Student: Which surface of the target does this binder cover?

Tutor: The target is a tautomerase from Gammaproteobacteria. The 63-residue minibinder lays two helices across its beta strands and runs a loop along a strand edge, beside a target helix. All structures and binding effects here are predictions from modelled interfaces, not measurements.

Student: The target sequence is: MPLYTVTTRKSLPDQKREELANLIMNVHCGLTGAPETFVNVMYWENAPLNSGIAINVLGTVRKGRTPDMNQTLQNEMAAKISDLLLLSAGEIEMSLFEMPAQWIMEGGEVLPEPGEEAFCEWLQKGHAE

The starting binder, our first parent sequence, is: SLGKQLRETQARVLDVHYILQAGEADDPPALEEEMMRLLRLQFYLYQKYKPKGARYVEINDDQ

The predicted pose of the binder on its target:
Amino acid sequence: MPLYTVTTRKSLPDQKREELANLIMNVHCGLTGAPETFVNVMYWENAPLNSGIAINVLGTVRKGRTPDMNQTLQNEMAAKISDLLLLSAGEIEMSLFEMPAQWIMEGGEVLPEPGEEAFCEWLQKGHAE
Amino acid sequence: SLGKQLRETQARVLDVHYILQAGEADDPPALEEEMMRLLRLQFYLYQKYKPKGARYVEINDDQ
Repeated sequence: MPLYTVTTRKSLPDQKREELANLIMNVHCGLTGAPETFVNVMYWENAPLNSGIAINVLGTVRKGRTPDMNQTLQNEMAAKISDLLLLSAGEIEMSLFEMPAQWIMEGGEVLPEPGEEAFCEWLQKGHAE
Repeated sequence: SLGKQLRETQARVLDVHYILQAGEADDPPALEEEMMRLLRLQFYLYQKYKPKGARYVEINDDQ
């Protein structure tokens, strides 16, 4: 289940957010053959990105695709983002991280129900190990 | 709140990513392992945060 986290320095207009989400889904599905319903997009707008960067797209994808496929996915997505948002290549960060399928299927620990105290204790103790 | 937790997790993901990209990690394998745990946490929180039927999600601190 891929998750694409889209972080932008400035808010996008509503129409652009929808168009960008569609772009991400179309590129991912077109290159990988995955069903569109499995592609997830999440926005964090008005974030403190590195100097000169307008948008960062970080994709978490299932491990098992070739390095060439992953590179093609990154290149095509970045190029289409450049065209959609009228940004130069230097203003766009595009990265992929692979997550092992075994790790997803065997799961991690069931996390406690969300609460600020429980979440803070979890982070402080490093229970992700 | 779920939104605050998700935002904080994403901020850590970006920080760790930038440190790894710059080659500044003191212990790169340990930091890469932390990145994997953060990405898993991010996905877990995302699934709890996402409204049913949403095509995409916006993170807010207020939730």

Binder K48, in helix 2, has no steady target contact. Is K48M predicted to weaken or strengthen binding?

Tutor: Neither; it's steady. Methionine finds no lasting partner either. The parent sequence stays until a design improves on it.

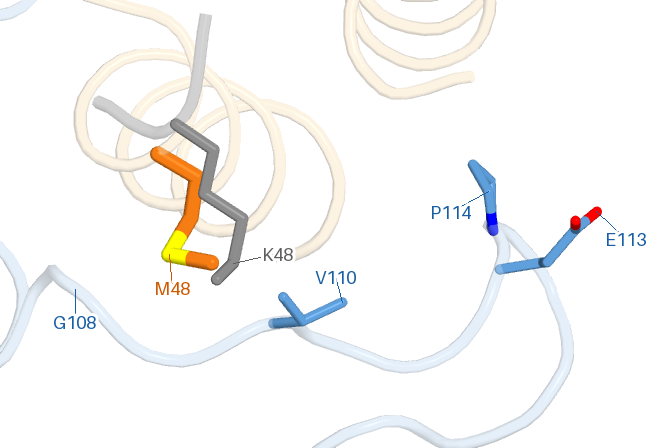
K48M near target V110 and E113, with the old side chain gray, the new one orange and target residues blue. The close-ups each come from a single predicted structure, whose polar contacts are dashed; the description keeps to bonds found in a majority of the models.

Student: L39, in helix 2, rests on target F97. Is the L39M design modelled as tighter or looser than the parent sequence?

Tutor: Neither; predicted affinity matches. Methionine also reaches target L58, T60 and M99, but touching more need not mean fitting better.

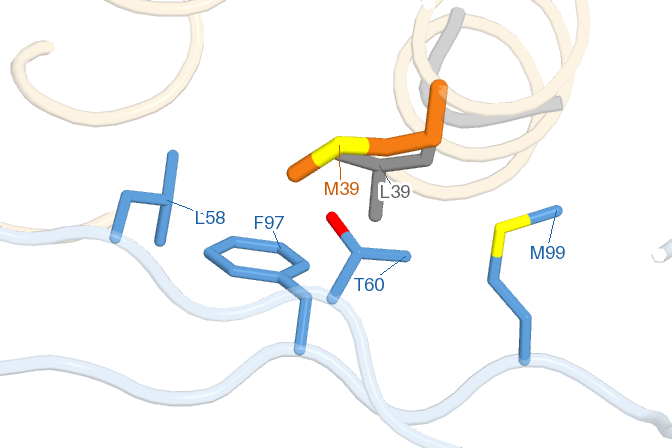
L39M with target L58, T60, F97 and M99.

Student: Nearby, binder M36 touches target M99. Does M36R leave predicted binding intact?

Tutor: Yes, essentially untouched. Arginine lies against target F97 and W103, perhaps an even trade.

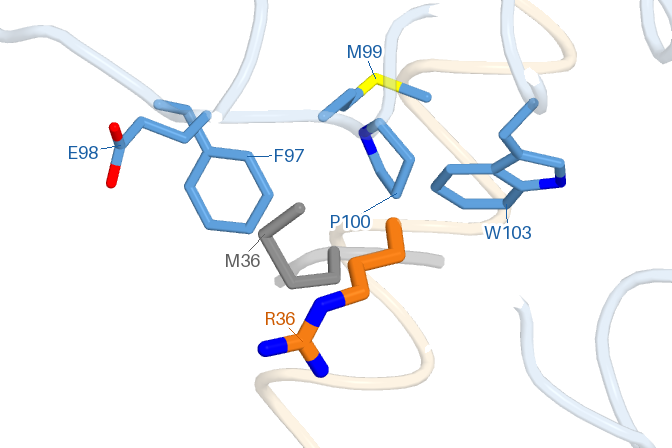
M36R with target F97, M99 and W103.

Student: Binder R37 has no stable target partner. Would R37E be expected to raise or lower binding?

Tutor: Neither, most likely. Glutamate also stays unengaged, which may be why reversing the charge is tolerated.

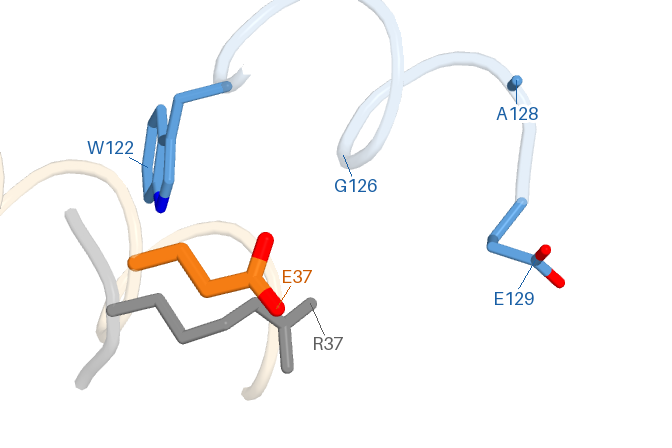
R37E near target W122 and E129.

Student: In helix 2, R40 meets target W103, and F43 meets target M1 and L3. Does R40K+F43N weaken or strengthen modelled binding?

Tutor: It holds steady. Lysine contacts target M99 and W103, while asparagine only grazes the surface. The ring seems dispensable in this pairing.

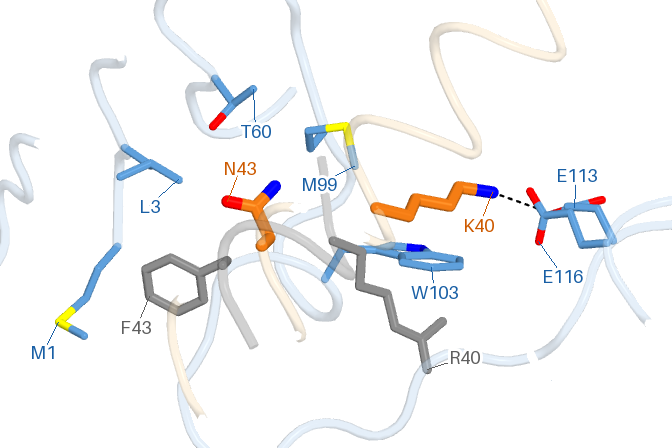
R40K+F43N with target M1, L3, M99 and W103.

Student: R12, in helix 1, lacks steady contacts. Q42, in helix 2, touches target L3 and M42 and hydrogen-bonds to T5. Is R12V+Q42W predicted to be tighter or looser?

Tutor: Looser. Tryptophan touches all three without the hydrogen bond, and binder Y46 loses target L3. The ring may be too bulky, though neither change is tested alone.

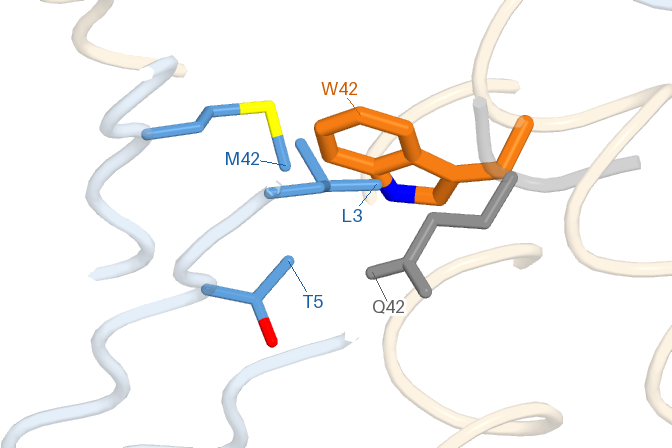
Q42W with target L3, T5 and M42.

Student: Does R40K alone, at the contact with target W103, preserve computed binding?

Tutor: Yes, essentially unchanged. Lysine keeps target W103 and adds M99, so either long, positive side chain seems to serve.

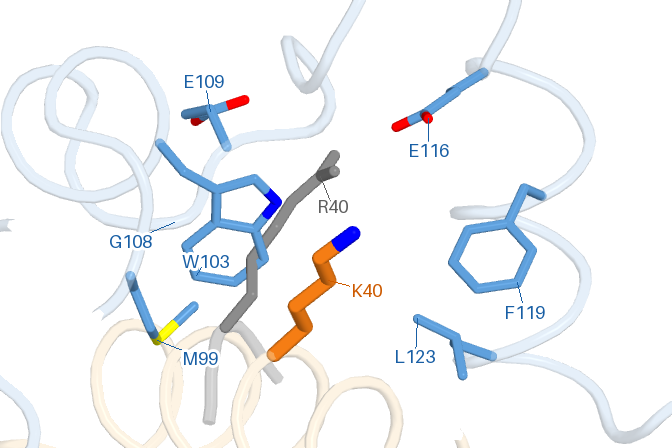
R40K with target M99 and W103.

Student: Back at the binder's unengaged R37, should we expect R37Y to raise or lower binding?

Tutor: It would likely stay the same. Tyrosine reaches target L123 while binder H17 loses target L58, possibly cancelling out.

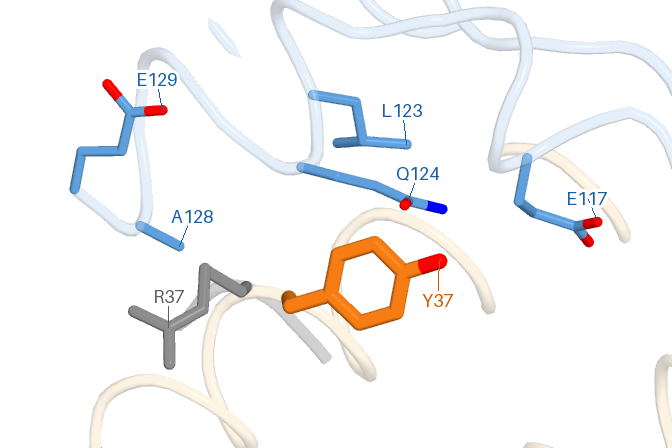
R37Y near target L123 and Q124.

Student: Y18, in helix 1, touches target N50 and hydrogen-bonds to E93. Does Y18Q weaken or strengthen predicted binding?

Tutor: Neither. Glutamine bonds to the backbone of target N50, apparently replacing one polar link with another.

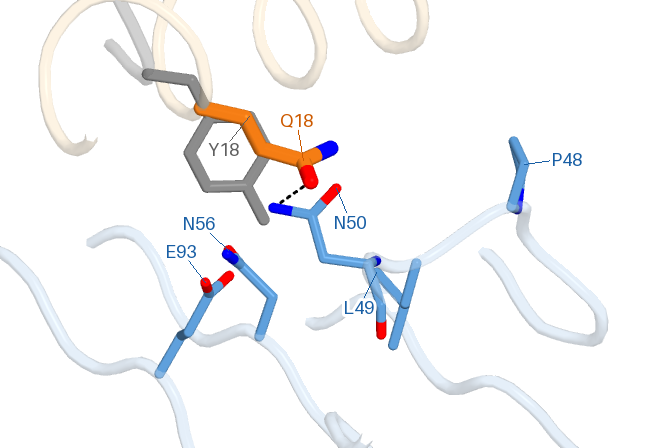
Y18Q with target N50 and E93.

Student: R55, in the binder's loop, hydrogen-bonds to target N22. Is R55L modelled as tighter or looser?

Tutor: It matches the parent sequence. Leucine sits against target A21 and N22, and that packing may offset the lost bond.

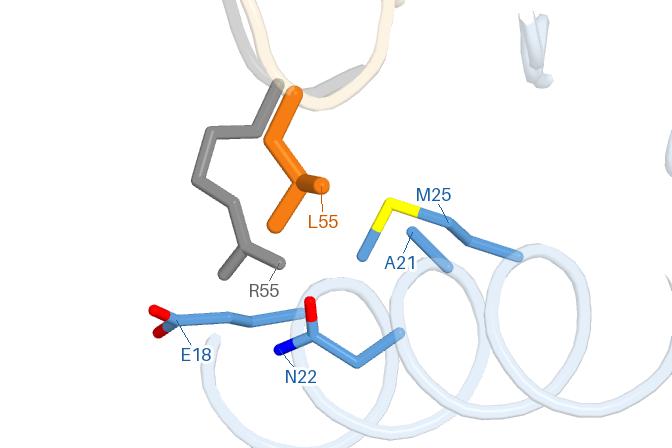
R55L with target A21 and N22.

Student: H17, in helix 1, contacts target L58 and F97 and hydrogen-bonds to S95. Does H17N leave predicted binding intact?

Tutor: Yes, and improves it. Asparagine keeps target L58 and the S95 bond. Binder Q10 gains hydrogen bonds to target T5 and T7, although binder Y18 loses target E93. The smaller side chain may let the helix settle differently. H17N joins the parent sequence.

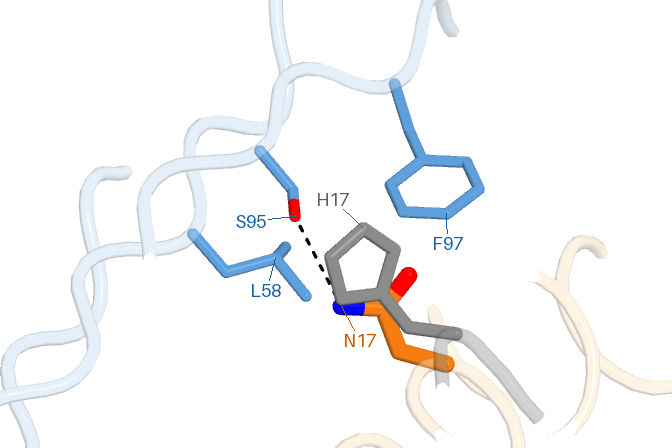
H17N with target L58, S95 and F97.

Student: K4, early in helix 1, makes no lasting contact. Would K4R be expected to raise or lower binding?

Tutor: Raise it, most likely, so it is carried forward. Arginine has no steady partner either. Binder R37 gains target F119 and binder N17 loses target L58, but these shifts don't clearly explain the gain.

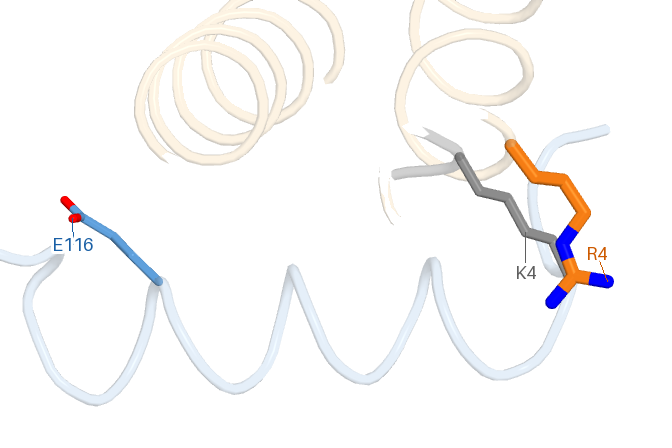
K4R with target E116.

Student: E34, in helix 2, brushes target W122. Loop residue Y56 nestles among target R17, E18, A21, V41 and Y43. Does E34V+Y56M weaken or strengthen modelled binding?

Tutor: It weakens it greatly. Valine has no steady contact, methionine loses target R17 and V41, and binder R55 loses its bond to target N22. Removing a ring that bridges the target's helix and strand is the likelier cause, though E34V may contribute.

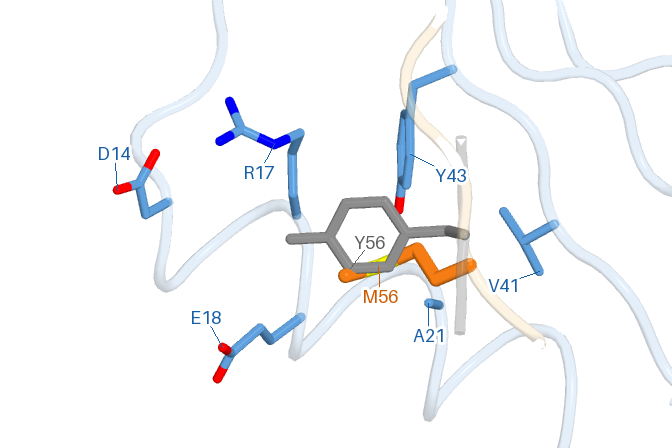
Y56M with target R17, E18, A21, V41 and Y43.

Student: A11, in helix 1, touches target W44. Is A11F predicted to be tighter or looser?

Tutor: Neither. Phenylalanine keeps target W44 and adds P48, suggesting room for bulk but little reward.

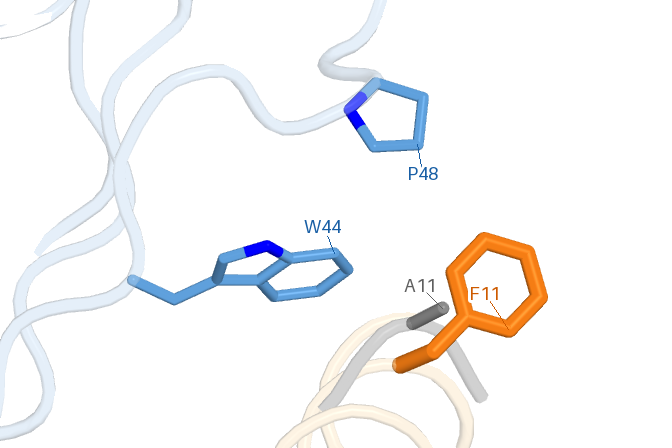
A11F with target W44 and P48.

Student: Binder R12 now skims target A128. Loop residue E58 forms a salt bridge with target R17 but lies near target E45. Does R12K+E58V preserve computed binding?

Tutor: Yes, and improves it, so both changes enter the parent sequence. Lysine has no steady contact, while valine rests on target R17 and Y43. Relieving repulsion from target E45 may outweigh the lost salt bridge, and valine suits an extended backbone, but neither change is isolated.

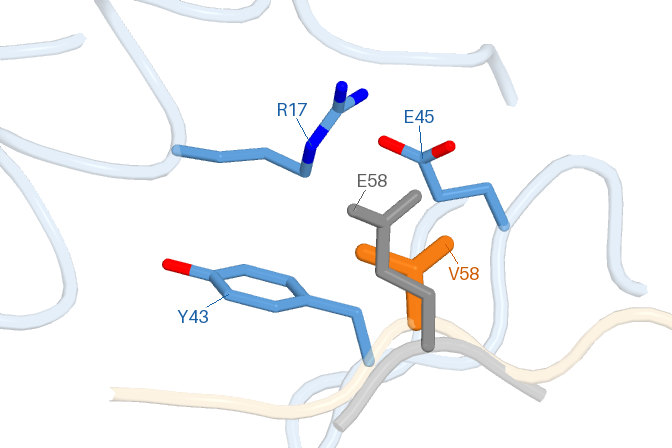
E58V with target R17, Y43 and E45.

Student: Q10, in helix 1, hydrogen-bonds to target T5 and T7 and touches W44. P28, in helix 2, has no steady partner. Should we expect Q10F+P28V to raise or lower binding?

Tutor: Lower it, most likely. Phenylalanine contacts target T5, V6, M42 and W44 but cannot hydrogen-bond to the threonines. That is a plausible cause, though P28V could matter too.

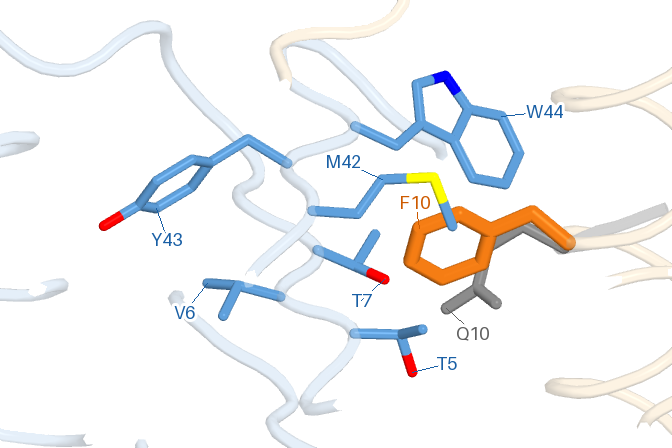
Q10F with target T5, T7, M42 and W44.

Student: Binder Q10 holds those threonines, and M35, in helix 2, leans on target F97. Does Q10N+M35V weaken or strengthen predicted binding?

Tutor: Weakens it. Valine still touches target F97, while asparagine keeps only target W44. Its amide probably falls short of the threonines, although the smaller valine may share the blame.

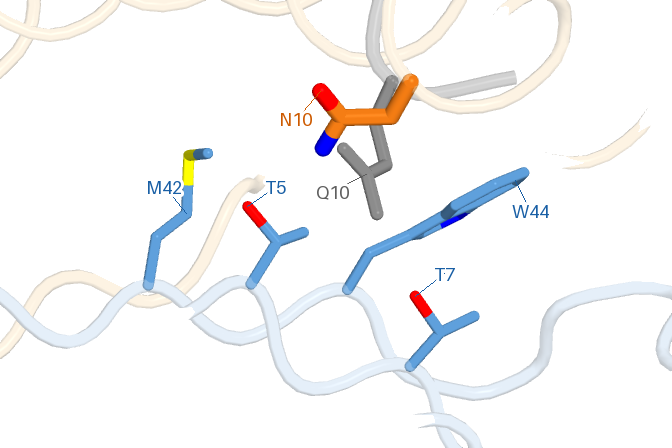
Q10N with target T5, T7 and W44.

Student: Which design is best overall?

Tutor: K4R+R12K+H17N+E58V, predicted to bind far better than the start, with a confidently modelled interface: SLGRQLRETQAKVLDVNYILQAGEADDPPALEEEMMRLLRLQFYLYQKYKPKGARYVVINDDQ

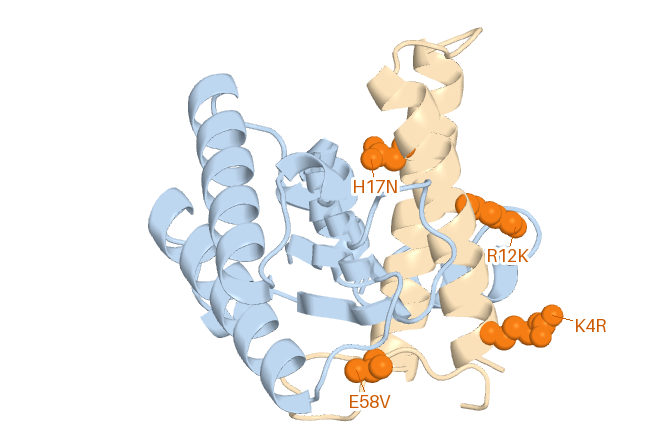
The final complex, with the target pale blue, the binder pale orange and the side chains of K4R+R12K+H17N+E58V as orange spheres.

Student: So what does this target want from a binder?

Tutor: On helix 1, the predictions favor amides matched to the target's hydroxyls: glutamine at 10 for target T5 and T7, and asparagine at 17 for target S95. Arginine at 4 is favored for unclear reasons.

On helix 2, M35, M36 and L39 cover the hydrophobic patch around target F97 and M99, with some tolerance for other long side chains. Binder Q42 and Y46 cover target L3 and M42.

In the loop, binder V57 and I59 pair their backbones with the target strand at V41 and Y43. The predictions favor tyrosine at 56 and an uncharged valine at 58, the latter alongside lysine at 12.

They argue against losing the ring at 56, shortening or removing the amide at 10, and putting tryptophan at 42, though each warning comes from paired changes. Extra contacts alone often bring no predicted gain.